Client: A phenylalanine beside a tryptophan marks this site on FdsD, the delta subunit of NADH-dependent formate dehydrogenase from Marinomonas.

The target is: MFHTEEESIVTMINQIAQNNVSAGSESEVADMVENHIVKFWSRRMKKILAEQLASGTAEFEPAALVVAQRLSAKASA

The starting minibinder is: MKPEDLLEVAEAYERTTKKDPGLRKLGEFSLRNMLRYFRERIPRASKEEQAFIVEVMAKVAKFVPEDIRRALERVRRKYRSQ

Backbone model:
Amino acid sequence: MFHTEEESIVTMINQIAQNNVSAGSESEVADMVENHIVKFWSRRMKKILAEQLASGTAEFEPAALVVAQRLSAKASA
Amino acid sequence: MKPEDLLEVAEAYERTTKKDPGLRKLGEFSLRNMLRYFRERIPRASKEEQAFIVEVMAKVAKFVPEDIRRALERVRRKYRSQ
Repeated sequence: MFHTEEESIVTMINQIAQNNVSAGSESEVADMVENHIVKFWSRRMKKILAEQLASGTAEFEPAALVVAQRLSAKASA
Repeated sequence: MKPEDLLEVAEAYERTTKKDPGLRKLGEFSLRNMLRYFRERIPRASKEEQAFIVEVMAKVAKFVPEDIRRALERVRRKYRSQ
């Protein structure tokens, strides 16, 4: 089954978070995930991430949720 | 994800890892996930969409590591001029 691009973006950040759980606390995992997205993801991928957070319907891993919230807050600042 | 996203990520990969080679594995993870995304979708795309994806992949190849470049070339070969 194919996922929409929105589903794929959420899946990707969740997979990044899952692959880094050994980094330590939720905050430490979130730091690593945020660094990844800031450095490598396109502007459009970050925009989709923000839209998925705002929708309230996406299922985020704990650290991925923290990152989505941080990036959304920074865009507002 | 659109093919233009793959190009932007690839350009960021080259720029970022030139400055900090320690970030290579992190950047490769995104590139491999995006390649998987397009590999899954290209067989069902229209001929026009396939040609556009292939064209973008050709541009991407010069920014990415050899193993990812070879994977892109395999996709391009399969769908070129079809």

Consultant: All structures and outcomes here are computed, with nothing measured at the bench. Each round makes substitutions in the parent, the best binder so far.

Client: What about D5Y with E8G? In binder helix 1, D5 forms a salt bridge with target R44, and E8 with target R43.

Consultant: Predicted affinity decreases sharply, and no reliable binding mode emerges. Removing both acids probably leaves those arginines without partners.

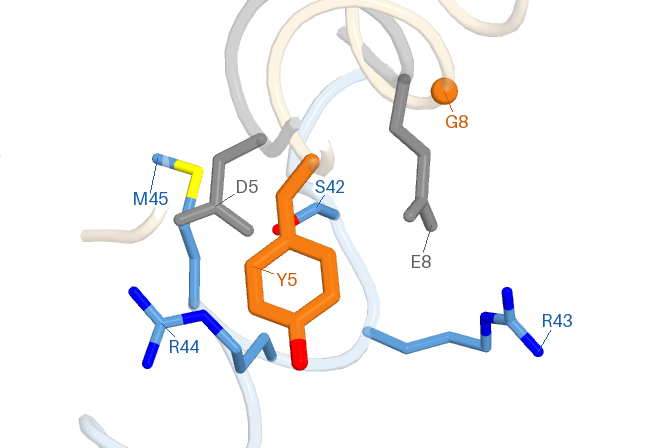
D5Y and E8G on the parent's pose near target S42, R43, R44 and M45, with old side chains gray, new ones orange and target residues blue. The close-ups each come from a single predicted structure, whose polar contacts are dashed; the text counts only contacts that most of the models share.

Client: And V9F with Y37S? Binder V9 rests against target F40 and W41, and binder Y37 against target S8.

Consultant: The pair is predicted to be strongly deleterious. The binder's placement becomes uncertain; phenylalanine may crowd the aromatics, or serine may offer too little surface.

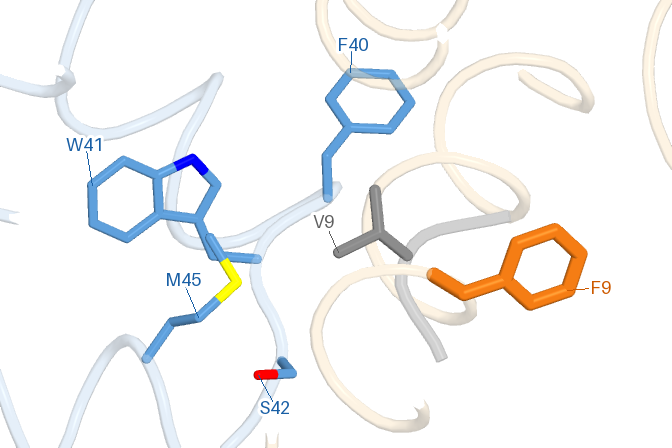
V9F overlaid on the parent's pose, beside target F40 and W41.

Client: Y37F changes that same neighbour of target S8, while A51V alters a position without steady target contact.

Consultant: This variant is inferior by the score. Binder F37 touches target E5 and S8, but binder T16 loses its hydrogen bond to the target K39 backbone. Which substitution causes that is unclear.

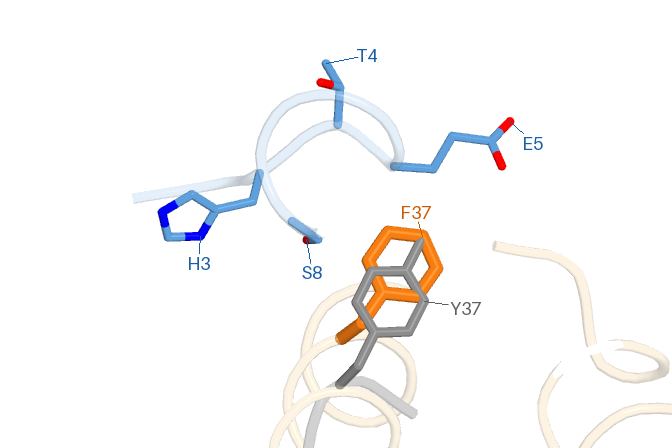
Y37F near target E5 and S8.

Client: What of K2R with D5A? Binder K2 lies near the like-charged target R44, while D5 pairs with that arginine and hydrogen-bonds to target S42.

Consultant: They are expected to reduce affinity greatly, leaving no dependable pose. Alanine cannot make either side-chain bond, and arginine probably preserves the repulsion.

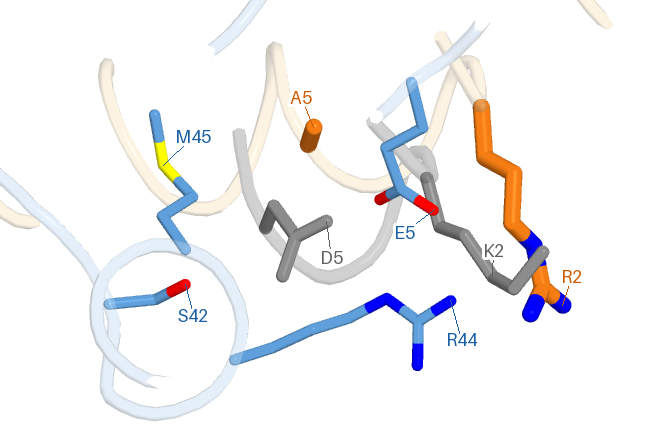
D5A and K2R near target E5, S42 and R44.

Client: Take E8D with M34L. Binder E8 holds target R43 by side chain and backbone; binder M34 meets target M12 and M45.

Consultant: Predicted affinity decreases. Binder D8 keeps only target S42, L34 keeps only target M12, and V9 leaves target W41. Both replacements seem to lack reach, despite their similar chemistry.

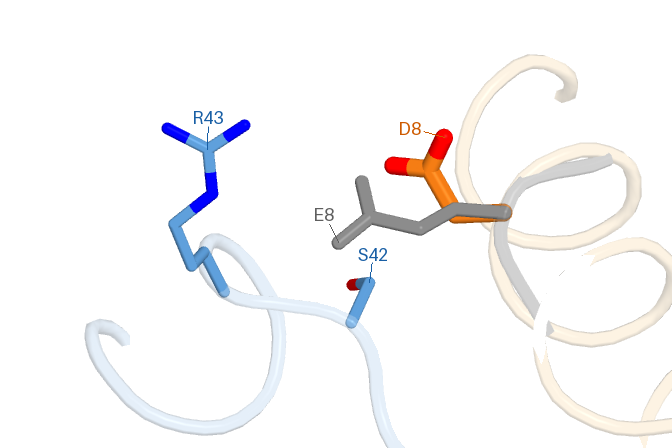
E8D beside target S42 and R43.

Client: How about E8L with L26N? Binder E8 pairs with target R43, and L26 covers target H36 and F40.

Consultant: The result is far inferior by the score, with no trustworthy complex. Losing a salt bridge and a nonpolar contact together could explain it.

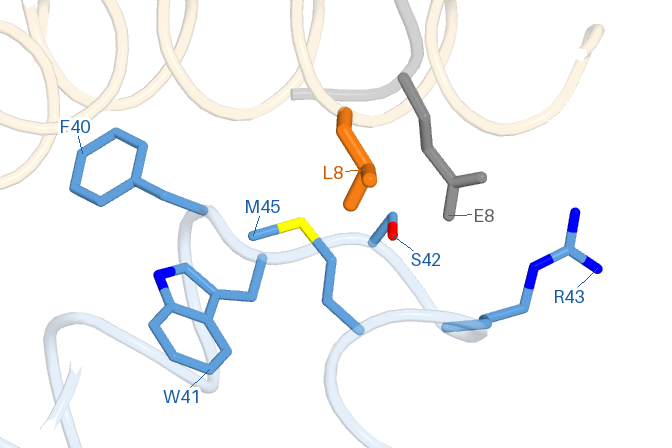
E8L placed on the parent's pose, near target S42 and R43.

Client: And T16V with G27L? Binder T16 touches target F40 and hydrogen-bonds to the target K39 backbone; binder G27 only grazes that phenylalanine.

Consultant: Predicted affinity decreases steeply, and the docking is uncertain. Valine lacks the hydroxyl, and leucine may not fit where glycine sits.

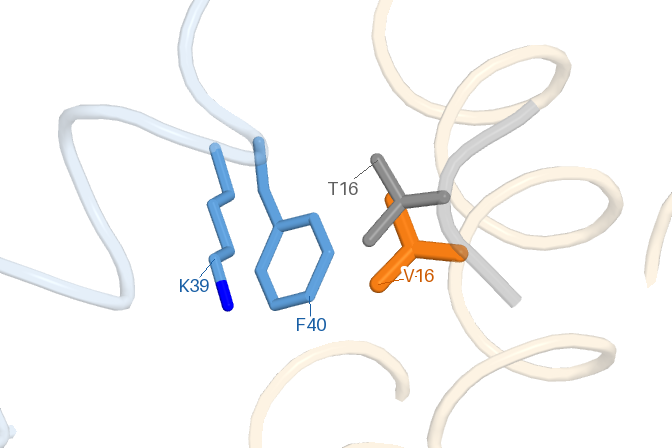
T16V beside target K39 and F40.

Client: Consider M1R with E40F. Binder M1 nestles against target I9 and M12, while binder E40 just brushes target F2.

Consultant: This round is predicted to be highly deleterious. No clear pose results, possibly because arginine brings charge to a hydrophobic patch.

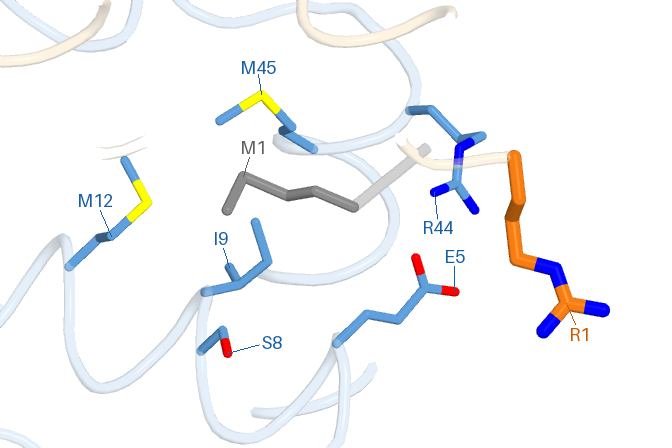
M1R superimposed on the parent's pose, near target I9 and M12.

Client: What about V9M with F29E? Binder V9 contacts target F40 and W41; binder F29 spans target Q15, I16, N19 and H36.

Consultant: They are expected to enhance affinity, and both carry forward. Binder M9 reaches target W41 and M45, while E29 keeps target H36, although binder T16 loses its hydrogen bond. Flexible methionine may fill the hydrophobic patch better, and glutamate may suit the partly polar edge.

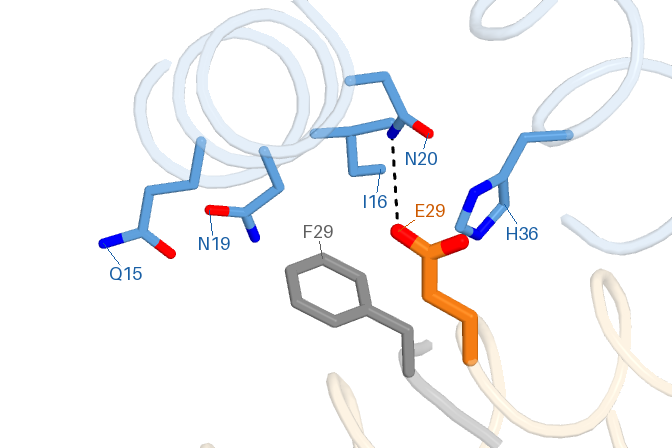
F29E near target Q15, I16, N19 and H36.

Client: Now D5Y with Y13T? Binder D5 bonds to target S42 and R44, and Y13 scarcely reaches target F40.

Consultant: Against the new parent, predicted affinity decreases greatly. The pose is unresolved, as in both earlier rounds replacing D5, which implicates the aspartate without isolating it.

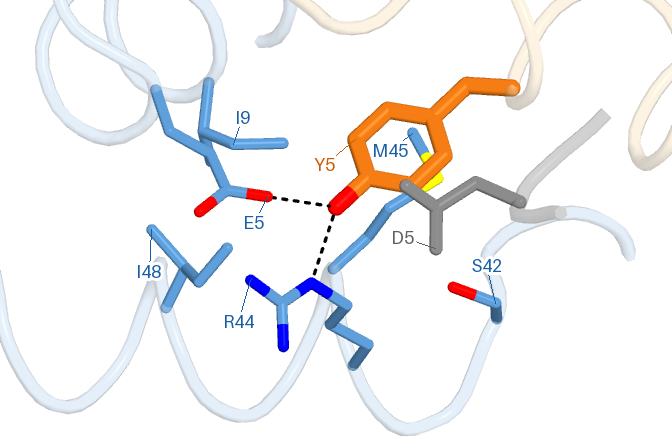
D5Y near target S42, R44 and M45.

Client: And L26A with S30A? In binder helix 2, L26 touches target N35, H36 and F40, and S30 hydrogen-bonds to that histidine.

Consultant: This design is superior by the score and becomes the parent. Binder A26 skims target H36 and F40, A30 sits against both, and E29 gains a hydrogen bond to target N19. Small side chains may let the helix settle better.

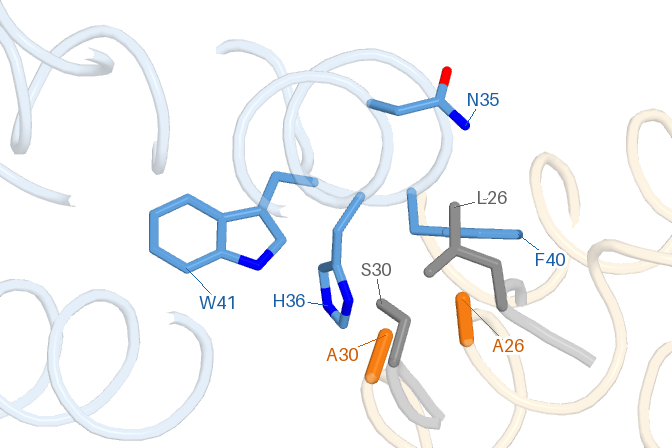
S30A and L26A beside target H36 and F40.

Client: How does L23E with R44K fare? Binder L23 leans on target F40, and binder R44 on target F2.

Consultant: It is expected to reduce affinity substantially. Without a credible pose, the loss could stem from either contact.

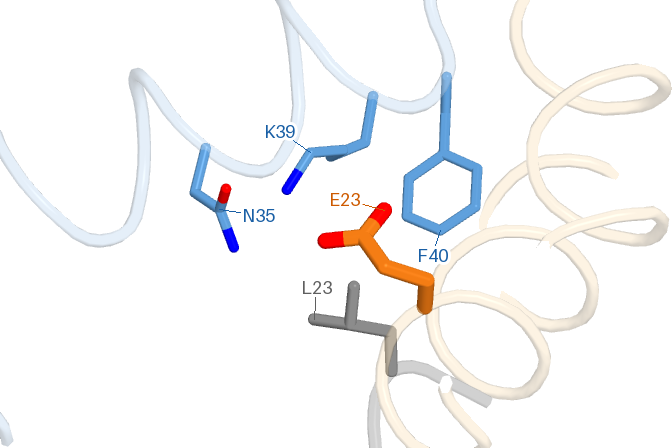
L23E laid onto the parent's pose, near target N35, K39 and F40.

Client: Suppose L23E, beside target F40, comes with I68L, at a position lacking steady target contact?

Consultant: That is far inferior by the score, again without a settled pose. The shared glutamate is a suspect, but neither round tests it alone.

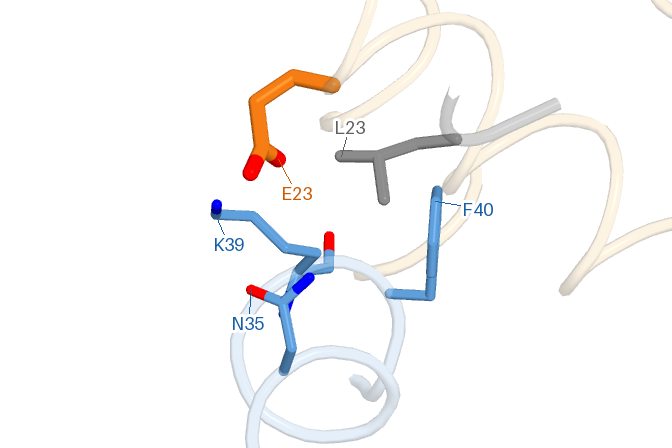
L23E on the parent's pose, with target N35, K39 and F40.

Client: What of T16Y with R41F? Binder T16 touches target K39 and F40; binder R41 touches target F2 and hydrogen-bonds to the target H3 backbone.

Consultant: The combination is predicted to be severely deleterious. Both rings retain the packing partners, but the hydrogen bond disappears. That loss, or tyrosine's bulk, may be responsible.

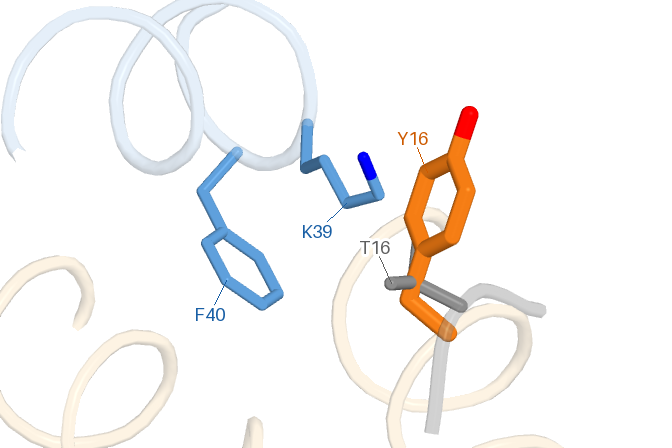
T16Y beside target K39 and F40.

Client: And E8W with E29Y? Binder E8 pairs with target R43, while E29 engages target N19 and H36.

Consultant: They are predicted to be roughly neutral, so the parent stays. Binder W8 hydrogen-bonds to the target W41 backbone, and Y29 lies against target N19. New contacts may offset the lost salt bridge.

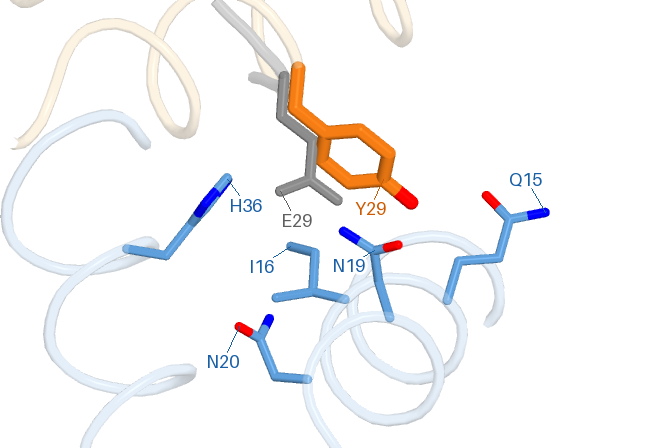
E29Y near target N19 and H36.

Client: What about L23E with K25P? Binder L23 contacts target F40, and K25 has no consistent target partner.

Consultant: Predicted affinity increases, making this the parent. Binder E23 forms a salt bridge with target K39 and a hydrogen bond with target N35. Given the earlier L23E rounds, its value evidently depends on its companion. Proline may reshape the helix locally and aim the glutamate, though the contacts do not establish that.

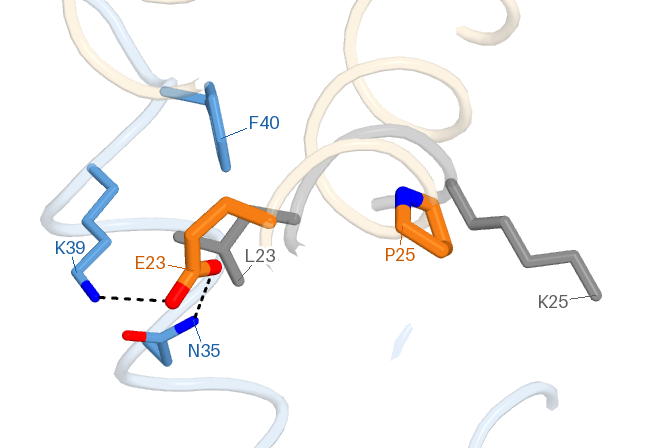
L23E and K25P near target N35, K39 and F40.

Client: Then A30L with N33D? Binder A30 meets target H36 and F40, and N33 meets target M12.

Consultant: This variant is markedly inferior by the score. Binder L30 keeps both neighbours, but D33 loses steady contact, A26 leaves target F40 and E29 leaves target H36. Leucine may wedge the helix away, or aspartate may suit the methionine poorly.

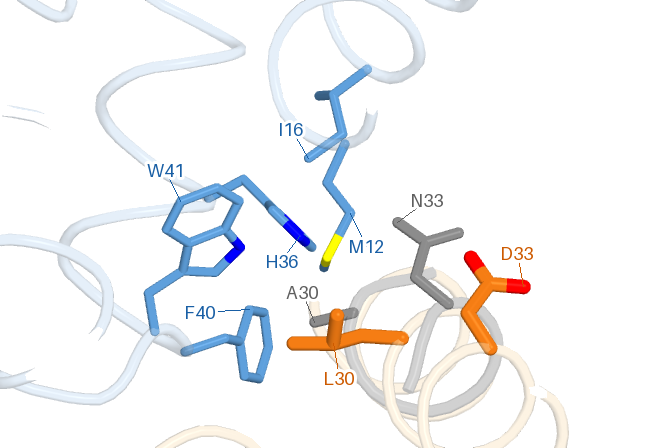
A30L and N33D near target M12, H36 and F40.

Client: And M1N with M9Q? Binder M1 contacts target I9, M12 and M45; binder M9 contacts target F40, W41 and M45.

Consultant: They are expected to reduce affinity considerably, with no convincing complex. Polar amides probably replace methionine poorly on these hydrophobic surfaces.

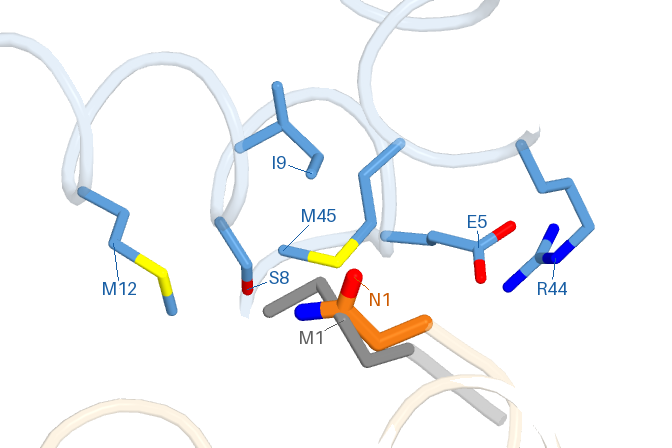
M1N overlaid on the parent's pose, near target I9, M12 and M45.

Client: Which design comes out best?

Consultant: The one carrying V9M, L23E, K25P, L26A, F29E and S30A. It is far superior to the start by the score, and its interface is confidently predicted.

Its sequence is: MKPEDLLEMAEAYERTTKKDPGERPAGEEALRNMLRYFRERIPRASKEEQAFIVEVMAKVAKFVPEDIRRALERVRRKYRSQ

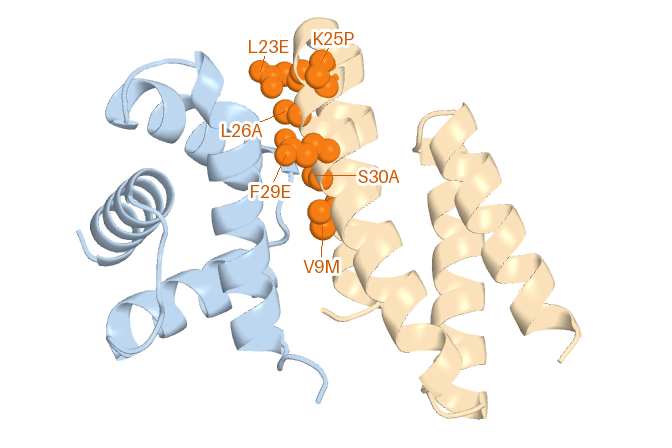
The final complex, with the target pale blue, the binder pale orange and side chains differing from the start as orange spheres.

Client: So what does this target want from a binder?

Consultant: Substitutions come in pairs here, so individual roles are inferred. The predictions favor flexible hydrophobic side chains at binder positions 1, 9 and 34, together covering target I9, M12, F40, W41 and M45, and small ones at 26 and 30, facing target H36 and F40.

Around that core they favor acids: binder D5 for target S42 and R44, E8 for target R43, E29 for target N19, and E23, when accompanied by P25, for target K39. Aromatics at binder positions 8 and 29 are tolerated together. Binder T16, N33, Y37, R41 and R44 supply further contacts that appear worth keeping.

They disfavor removing binder D5, shortening E8, making positions 1 and 9 polar, and adding bulk at 16, 27 or 30, beside target F40.